# Mutating a minibinder against an ArsR/SmtB family transcription factor

Target, an ArsR/SmtB family transcription factor from Sphingomonadales (possibly a single domain): MATALDIFRALADATRLRILALLRTMELSVGELAQVLGQSQPRVSRHVKILVDAGLAERRKEGSWVFVALGVADRTGPVLAALDGWDLDGWKGAQGDHWTAADAARLAAVRAD

Starting binder, 63 residues: MTFKEQVLRFLERRLPELKAEIERLARLIASGEGGDREELVRAYNMFVRRYNMHKAAYERLAA

Predicted structure:
């Protein structure tokens, strides 16, 4: 059962935070995630599994393709709101990243089209 | 390189790839080649949807 501890464990990794930031804007295959992150597909697949088990991500099938998306809003909404609300340097893309919470929200709204 | 820059560079490479797939599928649909037409149209629509999603993300990040 996914607990608060499972969520915090899933969030305690720089790569997984970057995956979440990406999933706010796009649905991506493991292969695409691996390319953008500069990591192997097996490593990315393991990160995705951890996020899925915590309810922070889910896999969606579209024809023969599988994409990774944000998990259900009931689980992900409070987590993302807390991270945005804390105004933490680097949450949205590590130290020095200029990707704001407002930018992420706007990108998510565009994807809904 | 920042994470934002990594994402922008990925999208700059990926968008032309998606567009090329859309164009290839459009040619196959128009010519009647490439097998099952319904499957080709479903793939075409999927790539168009993904292209639009990635393009919108790119435009917001690059602004």
């Amino acid at each position: 059962m996914a607990t608060a501890l499972d969520i915090f464990r899933a969030l305690a990794d720089a790569t997984r935070l970057r995956i979440l930031a990406l999933l706010r804007t796009m649905e991506l295959s493991v292969g695409e995630l691996a390319q953008v992150l500069g990591q192997s597909q097996p490593r990315v697949s393991r990160h995705v599994k951890i996020l899925v088990d915590a309810g922070l991500a889910e896999r969606r099938k579209e024809g023969s393709w599988v994409f990774v998306a944000l998990g259900v809003a009931d689980r992900t909404g409070p987590v993302l709101a807390a991270l945005d609300g804390w105004d933490l340097d680097g949450w949205k893309g590590a130290q020095g990243d200029h990707w704001t919470a407002a930018d992420a929200a706007r990108l998510a709204a565009v994807r809904a089209d | 390189m920042t994470f934002k820059e990594q994402v922008l560079r990925f999208l700059e490479r990926r968008l032309p790839e998606l567009k090329a797939e859309i164009e290839r599928l459009a040619r196959l649909i128009a010519s009647g080649e490439g097998g099952d037409r319904e499957e080709l149209v479903r793939a075409y629509n999927m790539f168009v949807r993904r292209y639009n999603m990635h393009k919108a993300a790119y435009e917001r990040l690059a602004a």

The binder's first helix initially lay against a helical surface of the target that included R18, L22, E32, Q35, V36 and L37. Its second helix met the target's M26–L28 loop and the strand residues E62, W65 and F67. All structures and binding outcomes here were predicted computationally, not measured. Each round introduced mutations into the working design, the best binder up to that point, and was compared with it.

## Round 1

With F10L and R50H, the modelled interface deteriorated. The smaller L10 kept target E32 and V36 but no longer reached L28 or Q35. H50 hydrogen-bonded to target E27 but lacked arginine's salt bridge to E32. The binder also moved, and neither mutation could be singled out.

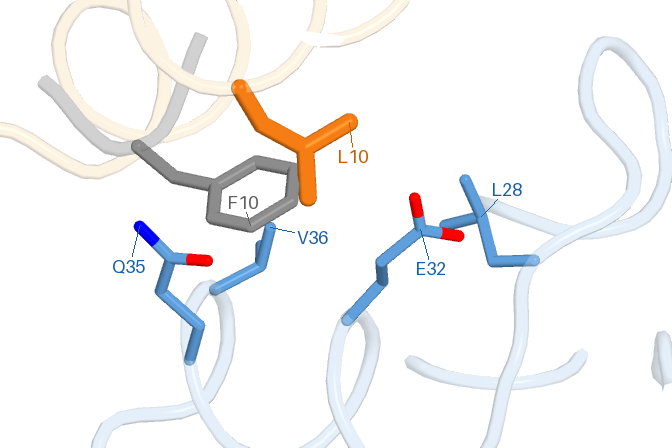
F10L beside target L28, E32, Q35 and V36, with the old side chain gray, the new one orange and target residues blue. The close-ups each come from a single predicted structure, whose polar contacts are dashed; only those that persist from model to model count as bonds in the text.

## Round 2

F3P, F10Y and R50M together were predicted to be severely damaging, and the binder could not be placed reliably. The original side chains had touched target L22, V36 and E32, respectively. Losing an aromatic ring at position 3 and a charge at position 50 may both have contributed.

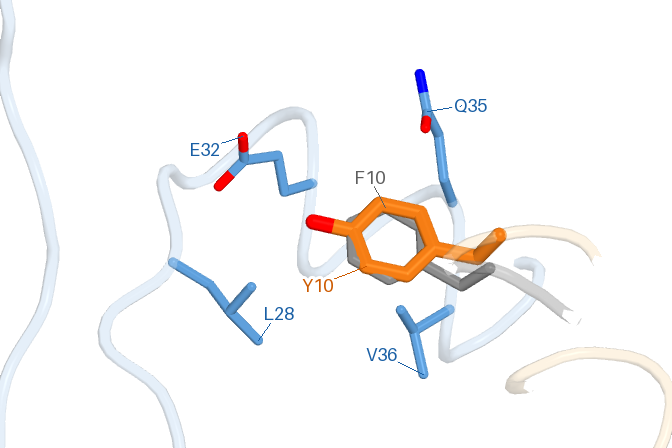
F10Y with target L28, E32, Q35 and V36.

## Round 3

F3N and M53R were expected to hurt greatly, again leaving the binding arrangement uncertain. Both put polar groups where nonpolar side chains had rested, F3 against target R18, L22 and L37, and M53 against target M26 and E27.

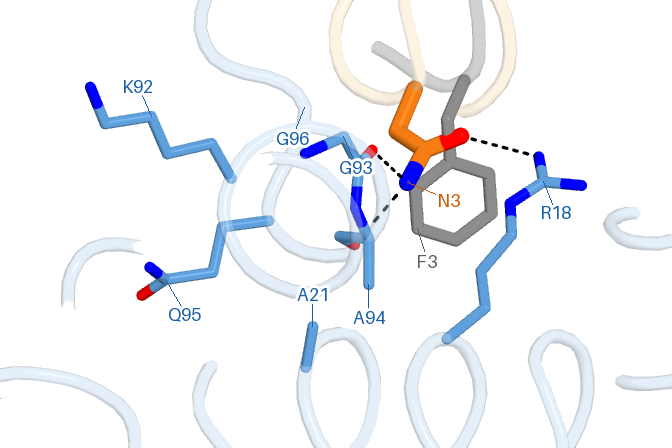
F3N near target R18, A21 and A94.

## Round 4

The modelled interface deteriorated with F3Y and M53Y. Y3 gained target A21 and A94 but lost L37, while Y53 added a hydrogen bond to the target's E27 backbone. The binder settled differently, and its R50 lost a bond to that same backbone, possibly offsetting the gain.

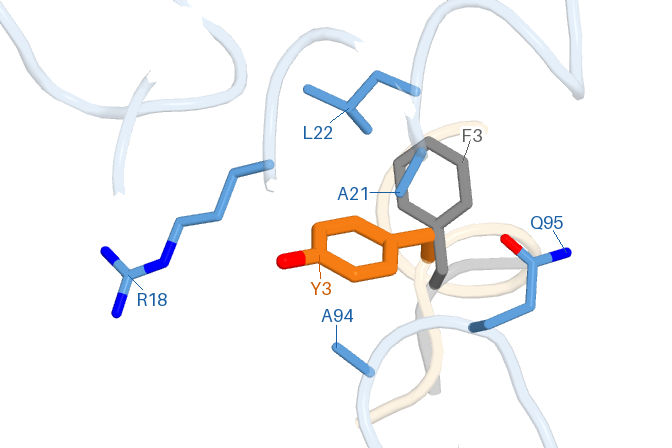
F3Y with target R18, A21, L22 and A94, the old binder overlaid on the new pose.

## Round 5

Combining F3Q, F47K and R49D was predicted to be highly damaging, and no trustworthy placement emerged. The binder lost aromatic rings that had touched target L22 and W65. It also traded R49, the salt-bridge partner of target E62, for a potentially repulsive acid.

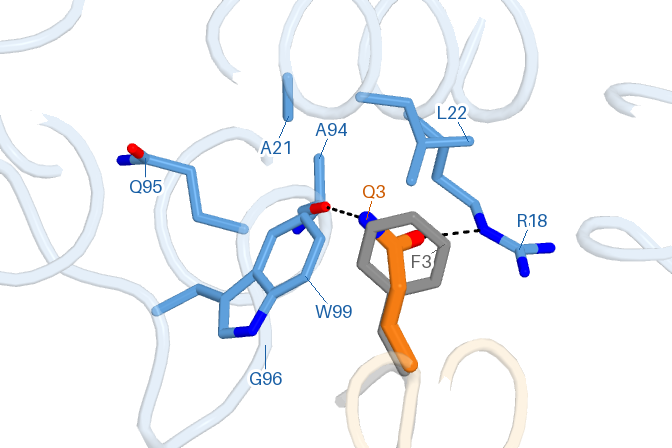
F3Q near target R18, L22, A94 and W99.

## Round 6

With F10W and R60Q, the modelled interface improved. W10 preserved the contacts with target L28, E32, Q35 and V36 and added a hydrogen bond to Q35, which tryptophan's ring NH can supply and phenylalanine cannot. Binder Q6 also bonded to the target's V36 backbone.

Q60 only grazed target T25, where R60 had made no lasting contact. This suggested a larger role for W10, although the mutations were not separated. Both entered the working design.

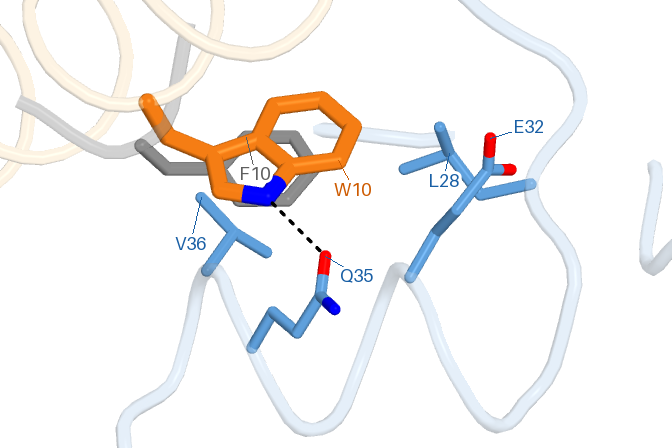
F10W among target L28, E32, Q35 and V36.

## Round 7

F3Q and A57V were expected to hurt. Q3 formed hydrogen bonds with target R18 and A94 but gave up L37, and binder V7 lost target L22 and V36. V57 kept target M26 and added L107. The new polar bonds may have been poor compensation for the lost hydrophobic packing.

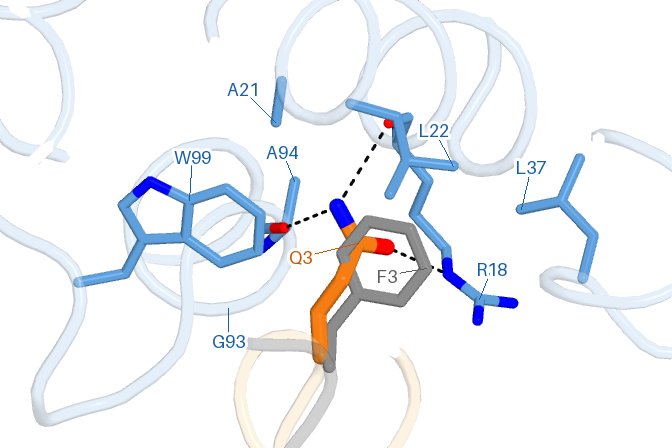
F3Q with target R18, L22, L37 and A94.

## Round 8

M53F alone was predicted to be damaging. Methionine had lain against target M26 and E27, whereas phenylalanine made no persistent contact, and neighbouring binder H54 also lost M26. A rigid ring probably followed this loop less well than a flexible chain.

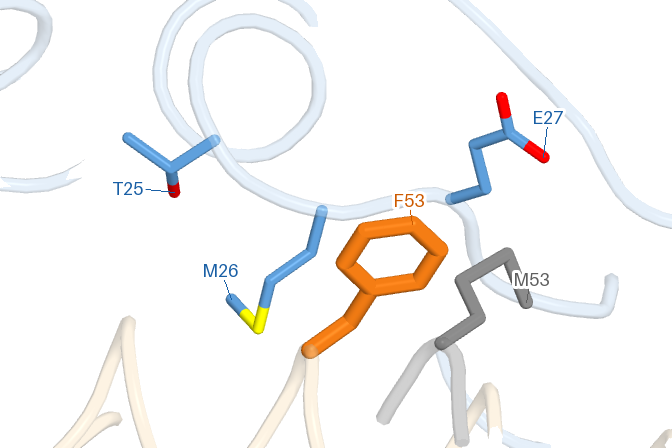
M53F beside target T25, M26 and E27.

## Round 9

With F3Y alone, the modelled interface deteriorated sharply. Y3 bonded to the target's R18 backbone and reached W99 but lost L37, while binder V7 lost target V36. Tyrosine adds only a hydroxyl to phenylalanine, so the site appeared to have little tolerance for extra length or polarity.

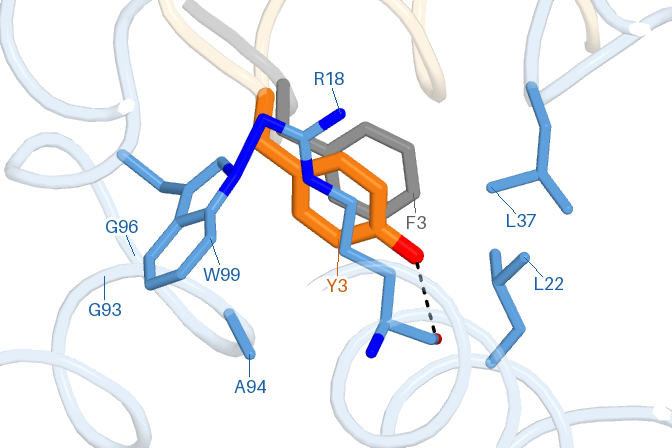
F3Y with target R18, L22, L37 and W99.

## Round 10

W10H was expected to hurt substantially. Histidine retained target E32 and V36 but lost L28 and Q35, including the hydrogen bond, and binder Q6 and V7 disengaged from V36. Like leucine earlier, it seemed too small to span this surface.

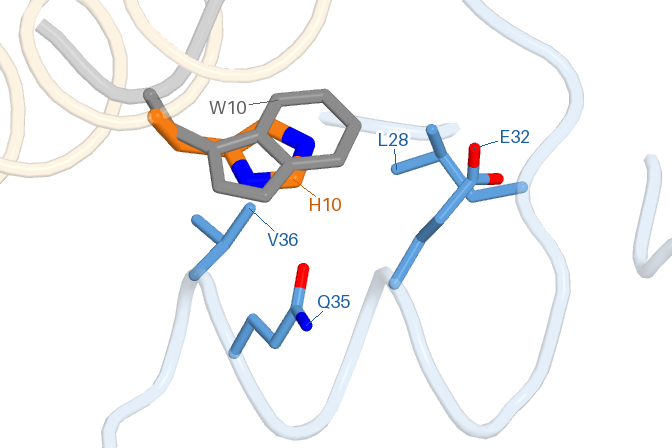
W10H against target L28, E32, Q35 and V36.

## Round 11

Pairing F3Y with R50H was predicted to be strongly damaging. Y3 again lost target L37. H50 stayed against target E27 and F67 without arginine's backbone hydrogen bond or its salt bridge to E32. Because F3Y alone had carried a large penalty, the cost of R50H remained unclear.

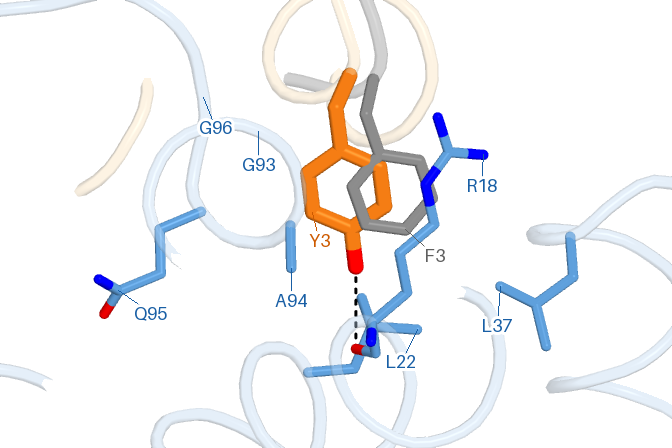
F3Y near target R18, L22, L37 and Q95.

## Round 12

F47N was predicted to be tolerated, with essentially no change. Asparagine gave up phenylalanine's contact with target W65, suggesting that this aromatic pairing contributed little. The working design retained F47.

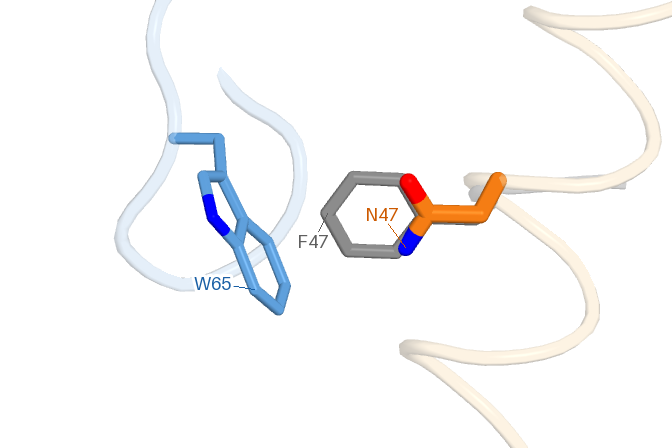
F47N beside target W65.

## Round 13

The modelled interface deteriorated markedly with R14E, R49Y and A63V. E14 placed a negative charge near target E32, where R14 had formed a salt bridge. Y49 merely brushed target E27, arginine's salt-bridge partner in the working design, and V63 grazed target A101. Poorer charge matching was a plausible cause, though no mutation was isolated.

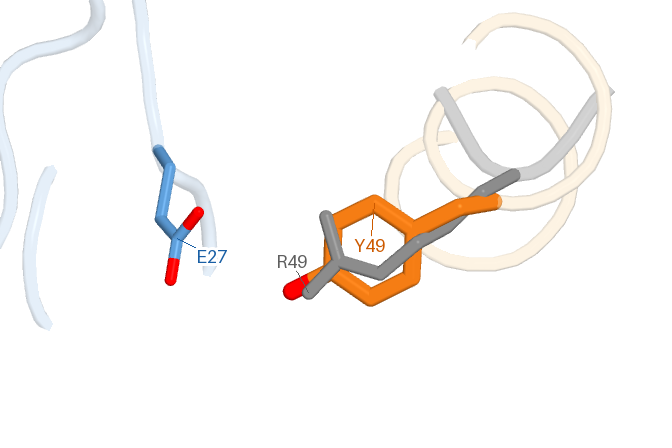
R49Y beside target E27.

## Round 14

M46H left the modelled interface about the same. Histidine preserved methionine's contacts with target E62, W65 and F67 and added a hydrogen bond to E62. The bond may only have repaid the cost of removing water from a polar ring. M46 was kept.

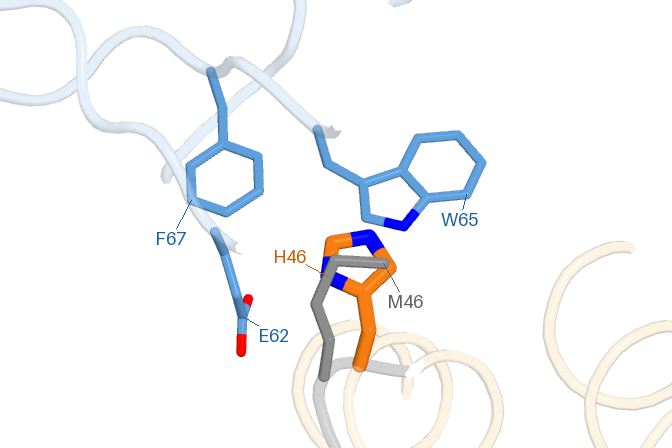
M46H with target E62, W65 and F67.

## Round 15

A43M was expected neither to help nor to hurt. Alanine had only skimmed target W65, and the longer methionine found no stable partner, consistent with a peripheral position. It was not carried forward.

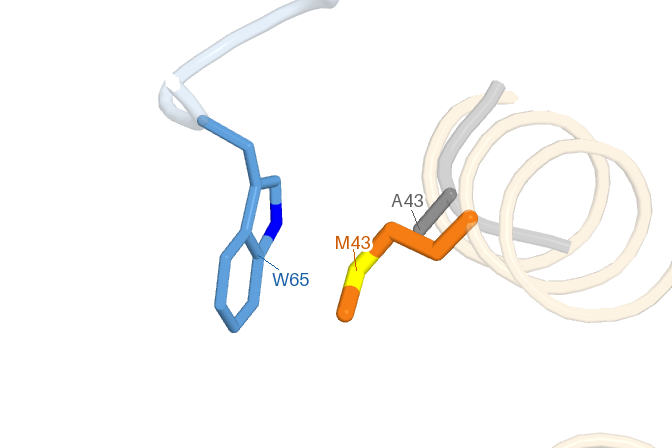
A43M near target W65.

## Round 16

D36P, M53Q and A57V together were predicted to be advantageous. Q53 kept target M26 and hydrogen-bonded to the E27 backbone, as suits a flexible amide beside a loop. The larger V57 touched target T25 as well as M26. Binder position 36, in a loop, stayed out of contact before and after.

Credit could not be divided, particularly as A57V had also appeared in the unfavorable round 7. All three mutations joined the working design.

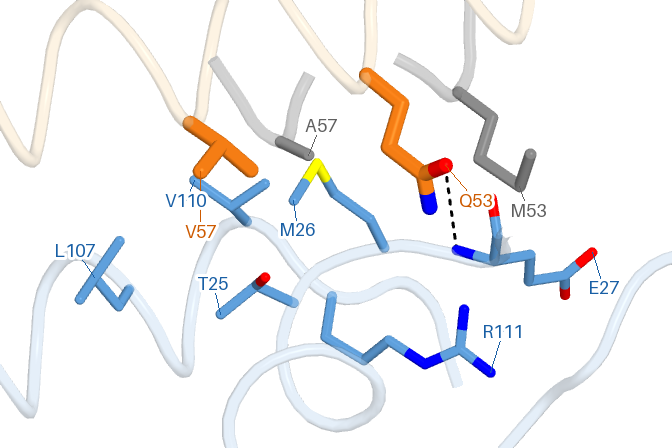
M53Q and A57V with target T25, M26, E27 and L107.

## Round 17

H54K improved the modelled interface. Lysine kept target M26, gave up L28 and formed a salt bridge with E32. Binder R50 released that glutamate and the target's E27 backbone, pairing instead with the side chains of target E27 and E62. The added positive charge apparently let the binder engage the acidic surface more fully. H54K became part of the working design.

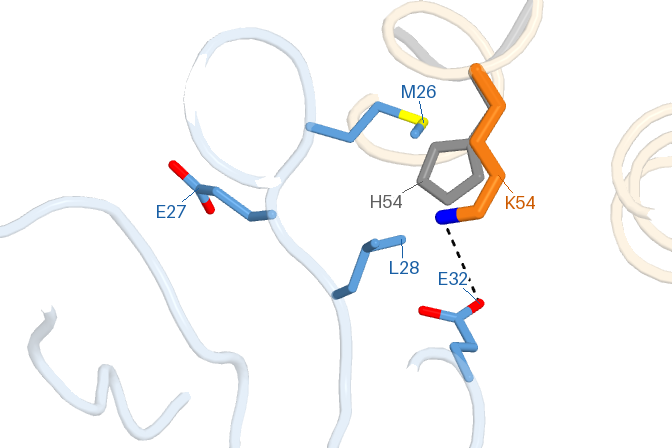
H54K among target M26, E27, L28 and E32.

## Round 18

F3R was expected to hurt. Arginine bonded to the target's G93 backbone but lost L22 and L37 and brought a positive charge close to target R18. Binder V7 also lost target L22 and V36. Repulsion and reduced hydrophobic packing both offered likely explanations.

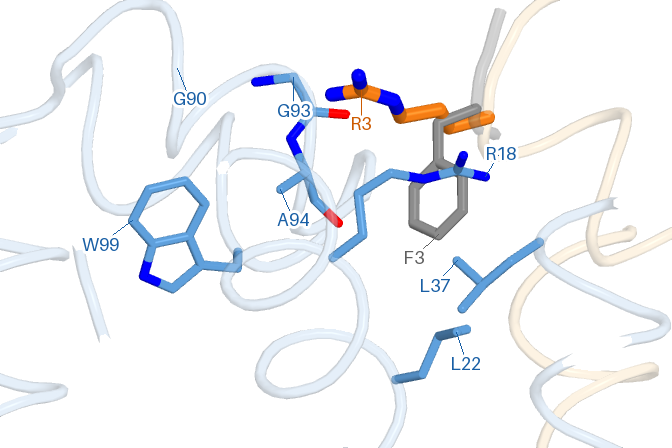
F3R with target R18, L22, L37 and G93.

## Round 19

Q6I, M46H and K54M were predicted to be very damaging in combination. I6 could not reproduce glutamine's hydrogen bond to the target's V36 backbone. M54 kept target M26 but lost the salt bridge to E32, and binder R50 returned to E32 from target E27 and E62. H46 again bonded to target E62. Its earlier neutrality pointed toward the other mutations without distinguishing between them.

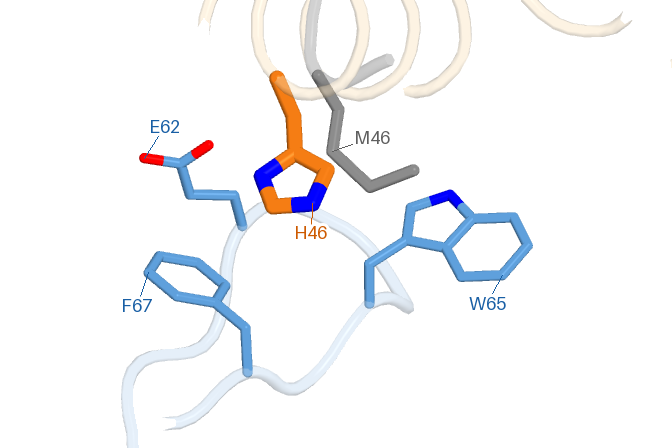
M46H against target E62, W65 and F67.

## Final design and target preferences

The best design overall came from round 17 and carried F10W, D36P, M53Q, H54K, A57V and R60Q. Its interface was confidently modelled and was predicted to be far better than the starting one.

Final sequence: MTFKEQVLRWLERRLPELKAEIERLARLIASGEGGPREELVRAYNMFVRRYNQKKAVYEQLAA

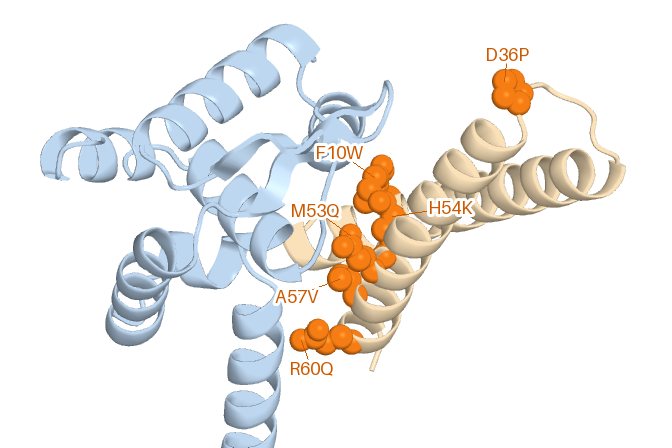
The final complex, with the target pale blue, the binder pale orange and side chains differing from the start as orange spheres.

On the binder's first helix, the predictions favored phenylalanine at position 3, against target R18, L22 and L37. Every design that replaced it fared worse, and each replacement that could be placed lost L37. Position 10 suited tryptophan, large enough to span target L28 to V36 and able to bond to Q35. Binder Q6 and V7 supported this region through target V36.

The predictions also favored positive side chains at binder positions 14, 49, 50 and 54, facing target E27, E32 and E62, although only the lysine at 54 was tested in isolation. Along the target's T25–E27 segment, a flexible Q53 and a compact, nonpolar V57 belonged to the preferred combination. Near target W65, binder positions 43, 46 and 47 each tolerated the single substitution tried.

The changes to avoid, according to these predictions, were polar or charged groups at binder position 3, smaller side chains at 10, aromatic rings at 53, and acids facing the target's glutamates. An extra hydrogen bond did not rescue designs that gave up hydrophobic packing at position 3.